# Fitting a Helical Minibinder to a DUF1203 Protein

How can two helices cover a surface that mixes aromatic rings and prolines with exposed backbone and charges of both signs? Nonpolar groups favor burial, while polar groups need partners to replace the water they lose. That is the problem posed by this site on a DUF1203 domain-containing protein from Actinomycetota. All structures and binding effects here are predicted by computer, not measured in a laboratory.

Target: MAAYRVIPLDEELAWTVRGSLWAPQHRHPAYVDIADAPGPCRVCLRPFRMGVERRILFTYDPFRRHHSFPLPSPVQIHEDACGVYKGQGVPAGLAGLPMTLDGYGAGRELIAEERPTSFAELEPAIARIFVRPSVVYIHVRDTDSGFFVCELVRAEAMGLAS

Starting binder: KKKDKKKDRKDEEEKKKEIIYHFAELIEELAENLIKLKKKNGNNKKNKNLVKLIRRSIAQLIRMIKKIMKK

Predicted starting complex, target first:
């Protein structure tokens, strides 16, 4: 019963990067290492098993669905294929990750920014940002690195408050 | 087999250098765009917002370079 949808990193882009080890949006080699931080993987939104799982580091334009002027953000994905996240809401497996929420308007203006102090505060913070009708989408970022994690958009359920 | 470990470390260092080089090129490109935007219009809200976001992207790339260098 989420009032919003979670949009992870594009699965087709991830498949291309895994196959080529090349970042097509910004034309550079991707870097493979063993994860030394929990991530998460931007495709499946699960934390990495640190010291065990291999990850691919590259740059991604998190504004690509909205704007033509690209702004790269470093991201990480599993080297091995994983299932794209299709669940409801930000997954609880990310509870240990500090998150920053950036609410953007249609002109890419930063309208609101929240840094919930716990996972329990995450859903109320998302709701507060989306109460502002000028907000079109939210970017979730890892507070420590600043790197993009996923996009949130309002659910289109009947156009009513859900 | 010890030879393979030494070659692997050397290959890994060269891969680090290559991606760091390309991140630096991205930073230079973003910095050039930042300079151009500041010259065109200091008070345009659209440009001021974009300047802020470009600076954020540069900071993220620098942070990733630092993380890669620490490995």
């Amino acid at each position: 019963m989420a009032a919003y949808r979670v949009i992870p990193l594009d699965e087709e882009l991830a498949w291309t990067v895994r196959g080529s080890l090349w970042a097509p949006q910004h034309r550079h080699p991707a870097y493979v290492d063993i994860a030394d931080a929990p991530g998460p993987c931007r495709v499946c939104l699960r934390p990495f098993r640190m010291g065990v799982e291999r990850r691919i580091l590259f740059t991604y334009d998190p504004f690509r669905r909205h704007h033509s002027f690209p702004l790269p953000s470093p991201v990480q994905i599993h080297e091995d294929a994983c299932g794209v996240y299709k669940g409801q809401g930000v997954p609880a497996g990310l509870a240990g990750l500090p998150m920053t929420l950036d609410g953007y308007g249609a002109g890419r203006e930063l309208i609101a920014e929240e840094r919930p102090t716990s996972f329990a505060e995450l859903e109320p913070a998302i709701a507060r940002i989306f109460v502002r009708p000028s907000v079109v989408y939210i970017h979730v970022r890892d507070t420590d690195s600043g790197f993009f994690v996923c996009e949130l958009v309002r659910a289109e359920a009947m156009g009513l408050a859900s | 087999k010890k030879k393979d470990k030494k070659k692997d470390r050397k290959d890994e260092e060269e891969k680090k250098k290559e991606i760091i080089y390309h991140f630096a090129e991205l930073i230079e490109e973003l910095a050039e765009n930042l300079i151009k935007l500041k010259k065109k219009n200091g008070n345009n809200k659209k440009n001021k917002n974009l300047v802020k976001l470009i600076r954020r992207s540069i900071a993220q790339l620098i942070r990733m370079i630092k993380k890669i260098m620490k490995k």

Each step is compared with the baseline, the best design so far. Replacements are always in the binder, and the residues they touch belong to the target.

## Step 1

Q: We change Arg56 to Tyr, Gln60 to Ser and Met64 to Ile, all in helix 2. Arg56 forms salt bridges with Asp102 and Glu113, Gln60 hydrogen-bonds to Ser73 and Gly146, and Met64 packs against Leu57, Pro74 and Phe147. Would this variant outcompete the baseline?

A: No, it is predicted to lose badly, and no reliable binding position emerges. Losing the salt bridges may matter, but the three replacements cannot be separated.

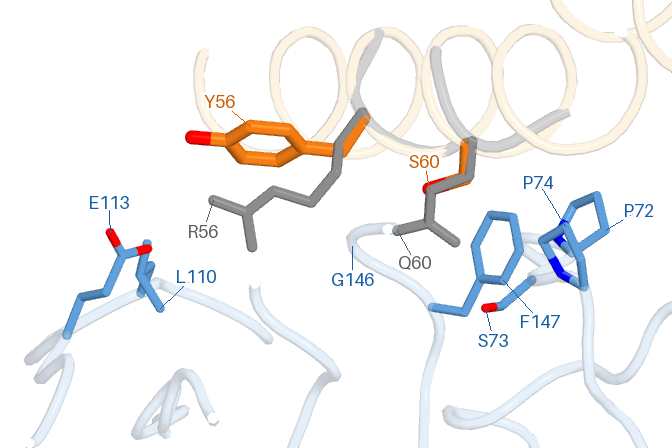
Gln60 to Ser and Arg56 to Tyr, overlaid on the baseline pose near target Ser73, Glu113 and Gly146, with old side chains gray, new ones orange and target residues blue. In every panel, a dashed line is a polar contact in that particular model; the description keeps to bonds found in a majority of the models.

## Step 2

Q: Take Ile19 to Leu, in helix 1 against Tyr31, and Lys67 to Ile, in helix 2 against Phe147. Is affinity lost?

A: No, predicted affinity is preserved. Both contacts survive and Leu19 adds His28, suggesting that hydrocarbon suffices beside these rings.

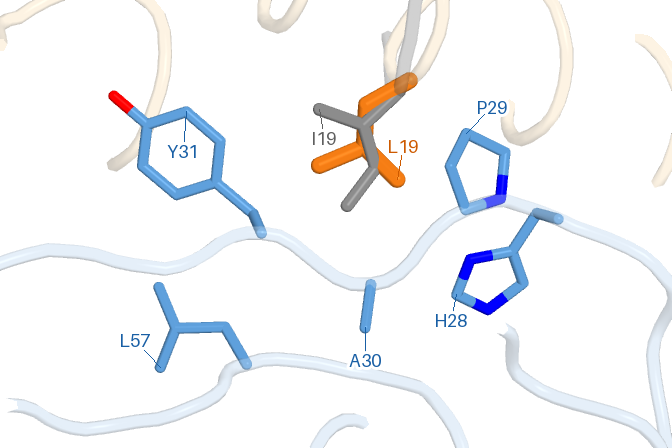
Ile19 to Leu, near target His28 and Tyr31.

## Step 3

Q: Next come Leu26 to Gln and Leu61 to Pro, which touch His26 and Pro74 respectively. Which way does affinity shift?

A: Sharply downward, by prediction. The binder shifts, Gln26 hydrogen-bonds to Thr59, and Pro61 only grazes Phe147. Proline lacks a backbone NH and may distort helix 2.

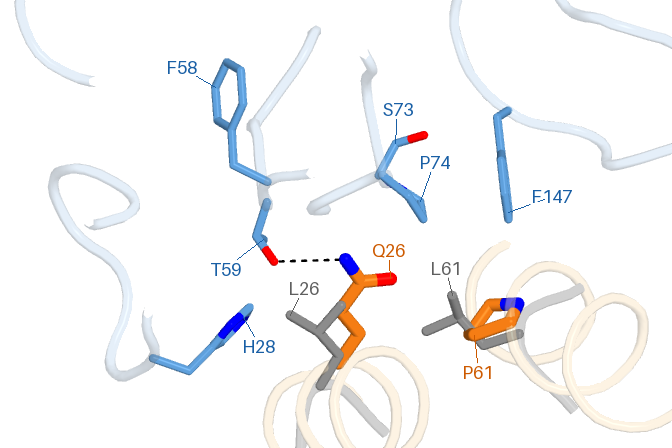
Leu26 to Gln and Leu61 to Pro near target Thr59, Pro74 and Phe147, with the old binder overlaid on the new pose.

## Step 4

Q: Consider Lys15 to Val and Asn49 to Glu. Lys15 rests on Tyr31, while Asn49 bonds to Arg108's backbone and touches Glu109. Would the variant beat the baseline?

A: Plausibly not; they look evenly matched. Val15 skims Ala30 and Tyr31, and Glu49 skims Leu110, so the original contacts seem dispensable.

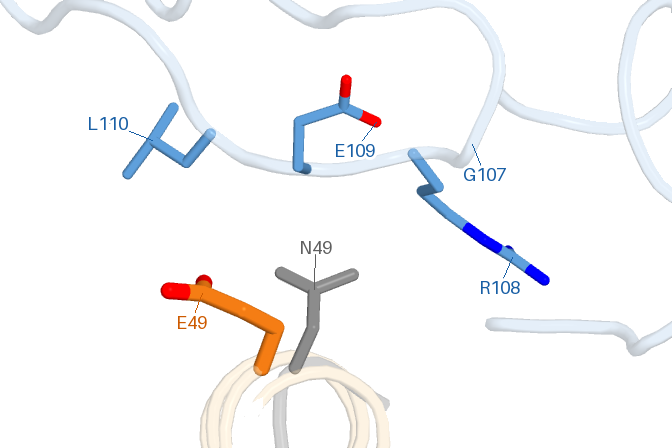
Asn49 to Glu, beside target Arg108, Glu109 and Leu110.

## Step 5

Q: Try Lys15 to Thr, again at Tyr31, with Arg63 to Val. Arg63 packs against Ser145 and Phe147 and bonds to Ser145's backbone. Does affinity suffer?

A: No, computed affinity holds. Both new residues keep the packing, so the lost hydrogen bond probably contributes little.

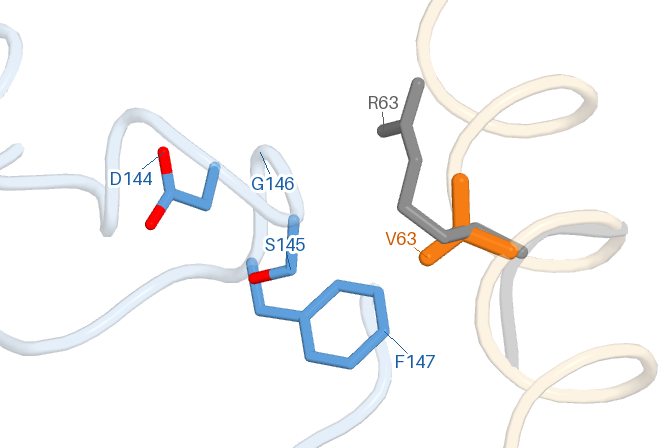
Arg63 to Val, near target Ser145 and Phe147.

## Step 6

Q: Now Glu18 to Asp, Leu53 to Ile and Leu61 to Arg. Glu18 touches Pro29, Leu53 meets Leu71, Tyr104 and Arg108, and Leu61 meets Pro74. Where does affinity go?

A: It likely drops. The binder docks differently: Asp18 loses contact, Ile53 moves to the patch around Phe58, and Arg61 bonds to Pro72's backbone. Altered branching at 53 or charge at 61 may disfavor the original fit.

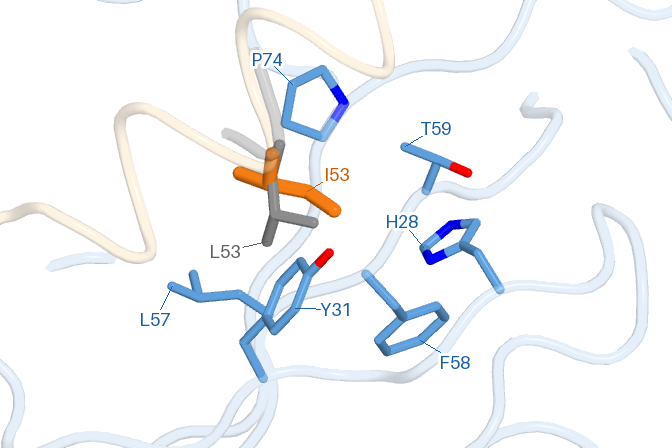
Leu53 to Ile near target Tyr31, Phe58 and Pro74, with the old binder overlaid on the new pose.

## Step 7

Q: We change Lys16 to Tyr, against Tyr31, and Leu50 to Ser, against Phe69. Would this outcompete the baseline?

A: Probably not; the prediction is a tie. Tyr16 adds a hydrogen bond to Tyr31, while Ser50 loses contact. The effects may be small or may cancel.

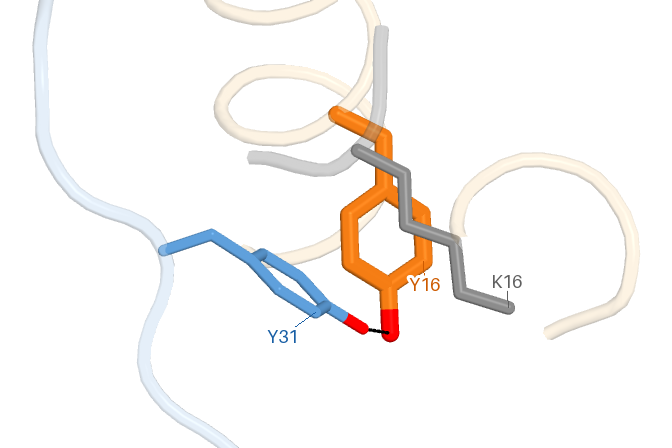
Lys16 to Tyr, beside target Tyr31.

## Step 8

Q: Take Glu12 to Lys, Leu50 to Ile and Ile68 to Ala. Glu12 brushes Tyr31 and Val32, Leu50 touches Phe69, and Ile68 has no stable partner. Is affinity lost?

A: Yes, predicted affinity falls. Ile50 keeps Phe69, Lys12 and Ala68 make no lasting contact, and binder Lys67 leaves Phe147. These small differences offer no clear explanation.

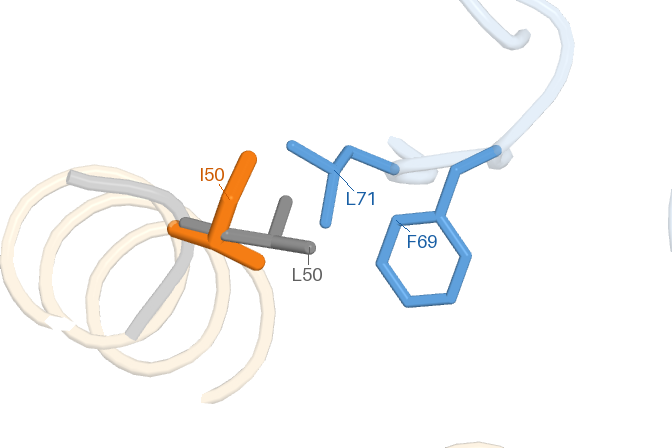
Leu50 to Ile, near target Phe69 and Leu71.

## Step 9

Q: Consider Phe23 to Tyr, Leu26 to Phe and Asn49 to Phe. The originals touch Thr59, His26 and the Arg108–Glu109 loop, respectively. Which way does affinity move?

A: Steeply downward, in the model. Tyr23 keeps Thr59, Phe26 adds Pro72, and Phe49 keeps Glu109 but loses the backbone bond. The extra bulk may fit poorly, though the contacts identify no culprit.

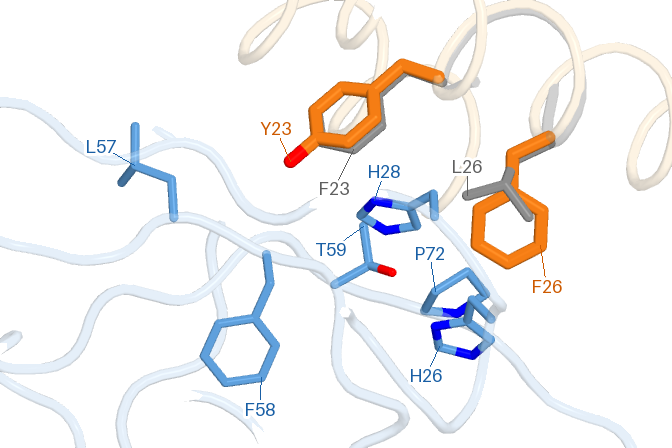
Leu26 to Phe and Phe23 to Tyr, near target His26, Thr59 and Pro72.

## Step 10

Q: Next are Glu12 to Ile, His22 to Met and Gln60 to Asp. Glu12 grazes Tyr31 and Val32, His22 covers His28 and Pro29, and Gln60 bonds to Ser73 and Gly146. Would the variant win?

A: Plausibly not; the two look level. Ile12 makes no stable contact, Met22 keeps both partners, and Asp60 still packs against Pro74 and Phe147. The lost hydrogen bonds appear nonessential.

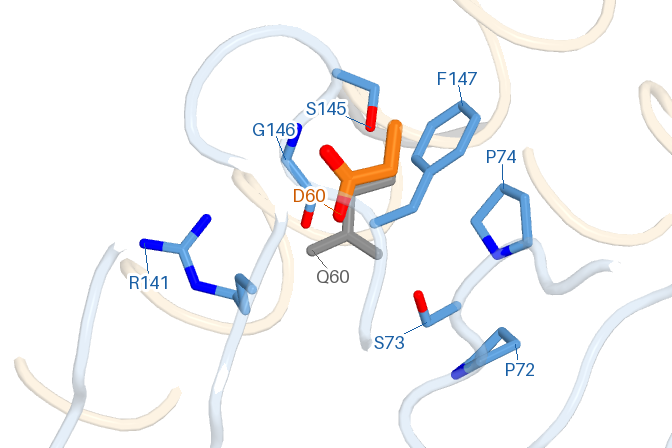
Gln60 to Asp, near target Ser73, Pro74 and Phe147.

## Step 11

Q: Try Asp4 to Trp, in a loop without stable target contact, and Phe23 to Leu, against Thr59. Does affinity suffer?

A: No, predicted affinity rises, and this becomes the baseline. Trp4 stays unengaged, and Leu23 lightly touches His28 and Thr59. Binder Leu26 gains Pro72, and binder Met64 trades Phe147 for Phe58. A smaller residue at 23 may let the helices settle, although Trp4 could contribute.

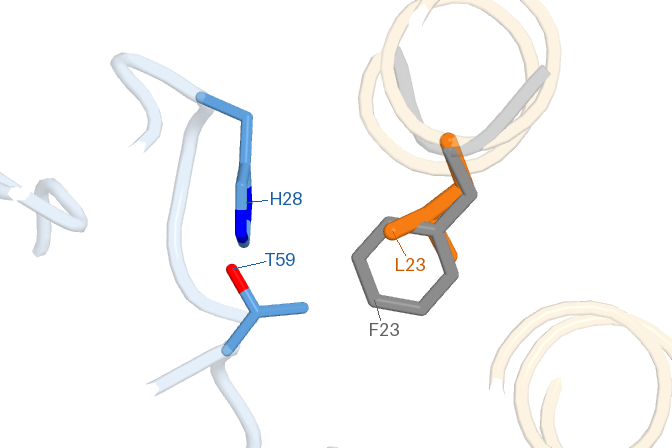
Phe23 to Leu, near target His28 and Thr59.

## Step 12

Q: We change Arg56 to Pro, at the Asp102 and Glu113 salt bridges, and Leu61 to Arg, against Pro74. Where does affinity go?

A: Far downward, by prediction, with no dependable docking arrangement. Proline removes the charge and probably disrupts helix 2, while Arg61 may suit its nonpolar surroundings poorly.

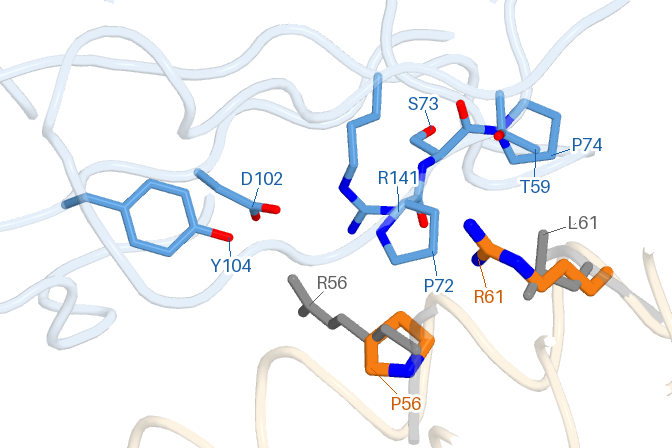
Arg56 to Pro and Leu61 to Arg, overlaid on the baseline pose near target Pro74 and Asp102.

## Step 13

Q: Take Ser57 to Trp and Lys67 to Glu. Ser57 bonds to Pro72's backbone, and Lys67 lies near the similarly charged Arg55. Would this beat the baseline?

A: No, it plausibly loses. Trp57 touches Phe63, Leu71, Pro72 and Ser73 and forms backbone hydrogen bonds, while Glu67 finds no partner. Despite those contacts, tryptophan may crowd a spot suited to serine.

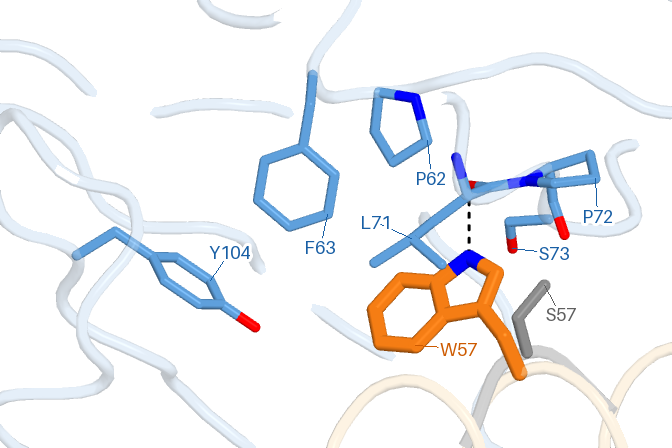
Ser57 to Trp, near target Phe63, Leu71 and Pro72.

## Step 14

Q: Now Leu50 to Met, Arg63 to Ile and Met64 to Phe. Leu50 touches Phe69, Arg63 meets Ser145 and Phe147, and Met64 covers Leu57, Phe58 and Pro74. Is affinity lost?

A: No, the model shows a gain, and all three enter the baseline. Met50 adds Arg108, Ile63 keeps the packing without the backbone bond, and Phe64 adds Thr59. Broader nonpolar coverage probably helps, though no replacement earns the credit alone.

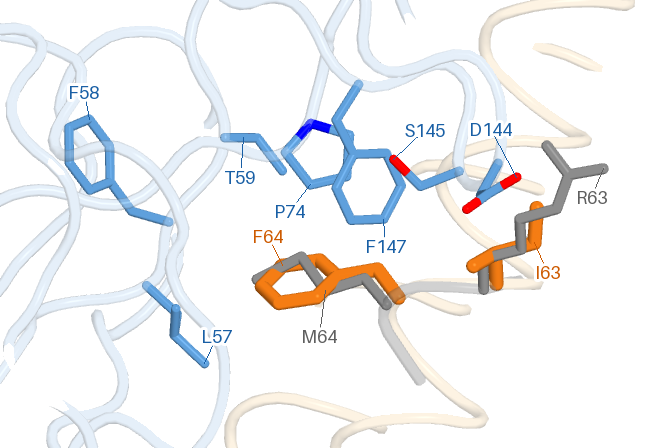
Met64 to Phe and Arg63 to Ile, near target Phe58, Thr59 and Phe147.

## Step 15

Q: Consider Trp4 to Phe, Asn49 to Ile and Ser57 to Leu. Trp4 is unengaged, Asn49 bonds to the backbone of Arg108 and Leu110, and Ser57 to that of Pro72. Which way does affinity shift?

A: It likely plunges, and the binder finds no convincing position. Neither isoleucine's nor leucine's side chain can hydrogen-bond, and leucine may also crowd position 57.

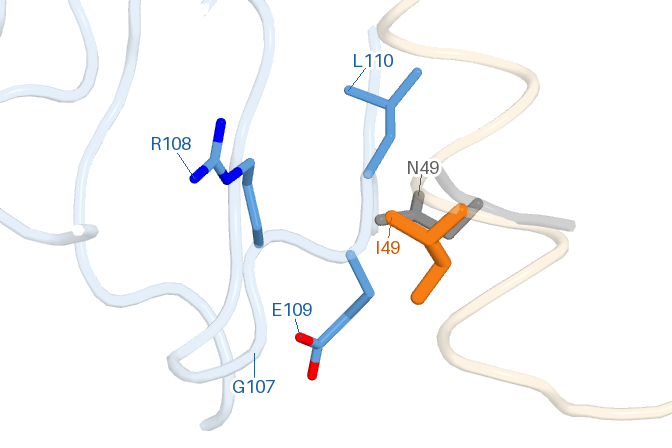
Asn49 to Ile, overlaid on the baseline pose near target Arg108 and Leu110.

## Step 16

Q: Try Ile19 to Phe, His22 to Asp and Leu61 to Met. Ile19 touches Pro29 and Tyr31, His22 touches His28 and Pro29, and Leu61 touches Pro72. Would the variant outcompete the baseline?

A: Plausibly not; they look about equal. Phe19 spreads over His28, Ala30, Tyr31 and Leu57, and Met61 adds Thr59, Ser73 and Pro74. Asp22 keeps only His28, so gains and losses may balance.

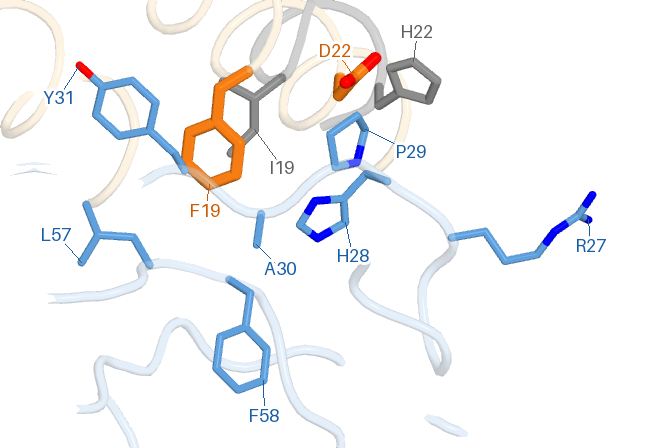
Ile19 to Phe and His22 to Asp, near target His28, Pro29 and Tyr31.

## Step 17

Q: We change Lys1 to His, which has no stable partner before the change, and Lys16 to Arg, against Tyr31. Does affinity fall?

A: No, predicted affinity is maintained. His1 stays unengaged, and Arg16 keeps Tyr31, as expected for a similarly long, positive side chain.

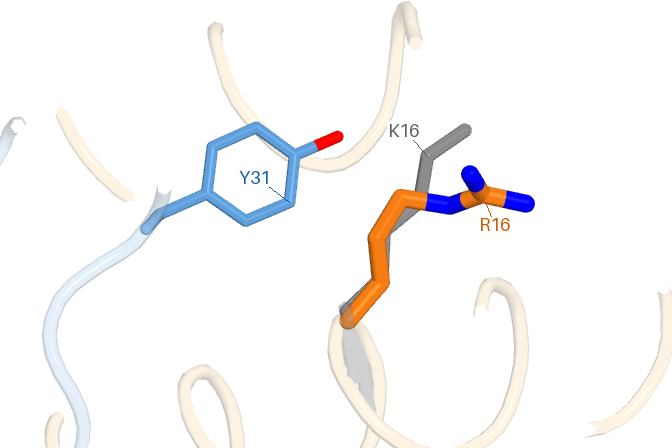
Lys16 to Arg, beside target Tyr31.

## What the target wants

The best design comes from step 14 and carries Trp4, Leu23, Met50, Ile63 and Phe64. It is predicted to bind better than the start, with a confidently modelled interface.

Final binder: KKKWKKKDRKDEEEKKKEIIYHLAELIEELAENLIKLKKKNGNNKKNKNMVKLIRRSIAQLIIFIKKIMKK

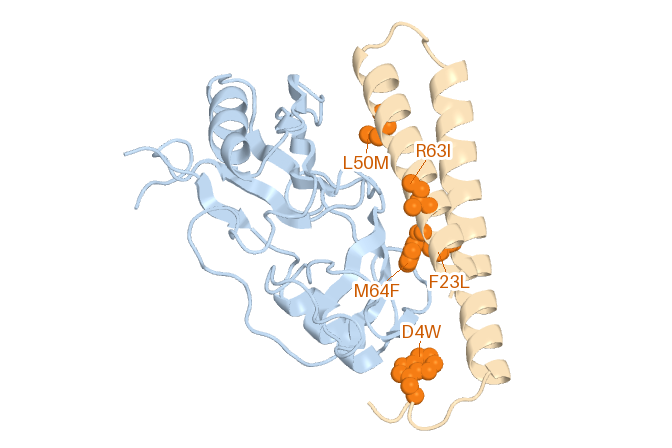
The final complex, with the target pale blue, the binder pale orange and side chains that differ from the start as orange spheres.

Because replacements come in groups, these preferences are inferences. On binder helix 2, the predictions favor Arg56 facing target Asp102 and Glu113, and small, polar Ser57 against target Pro72. Around them they favor nonpolar residues: Met50 at Phe69, Leu53 at Leu71 and Tyr104, leucine or methionine at 61, Ile63 at Phe147, and Phe64 over Leu57, Phe58, Thr59 and Pro74.

On binder helix 1, they favor leucine at 23 and 26, beside target His28 and His26. Binder positions 15, 16, 19 and 22 tolerate variety, and Asn49 and Gln60 can give way to acidic residues.

The predictions disfavor combinations that put proline in helix 2, remove Arg56, enlarge Ser57, or place arginine at 61 or a hydrophobic residue at 49. Extra contacts alone do not ensure better predicted binding.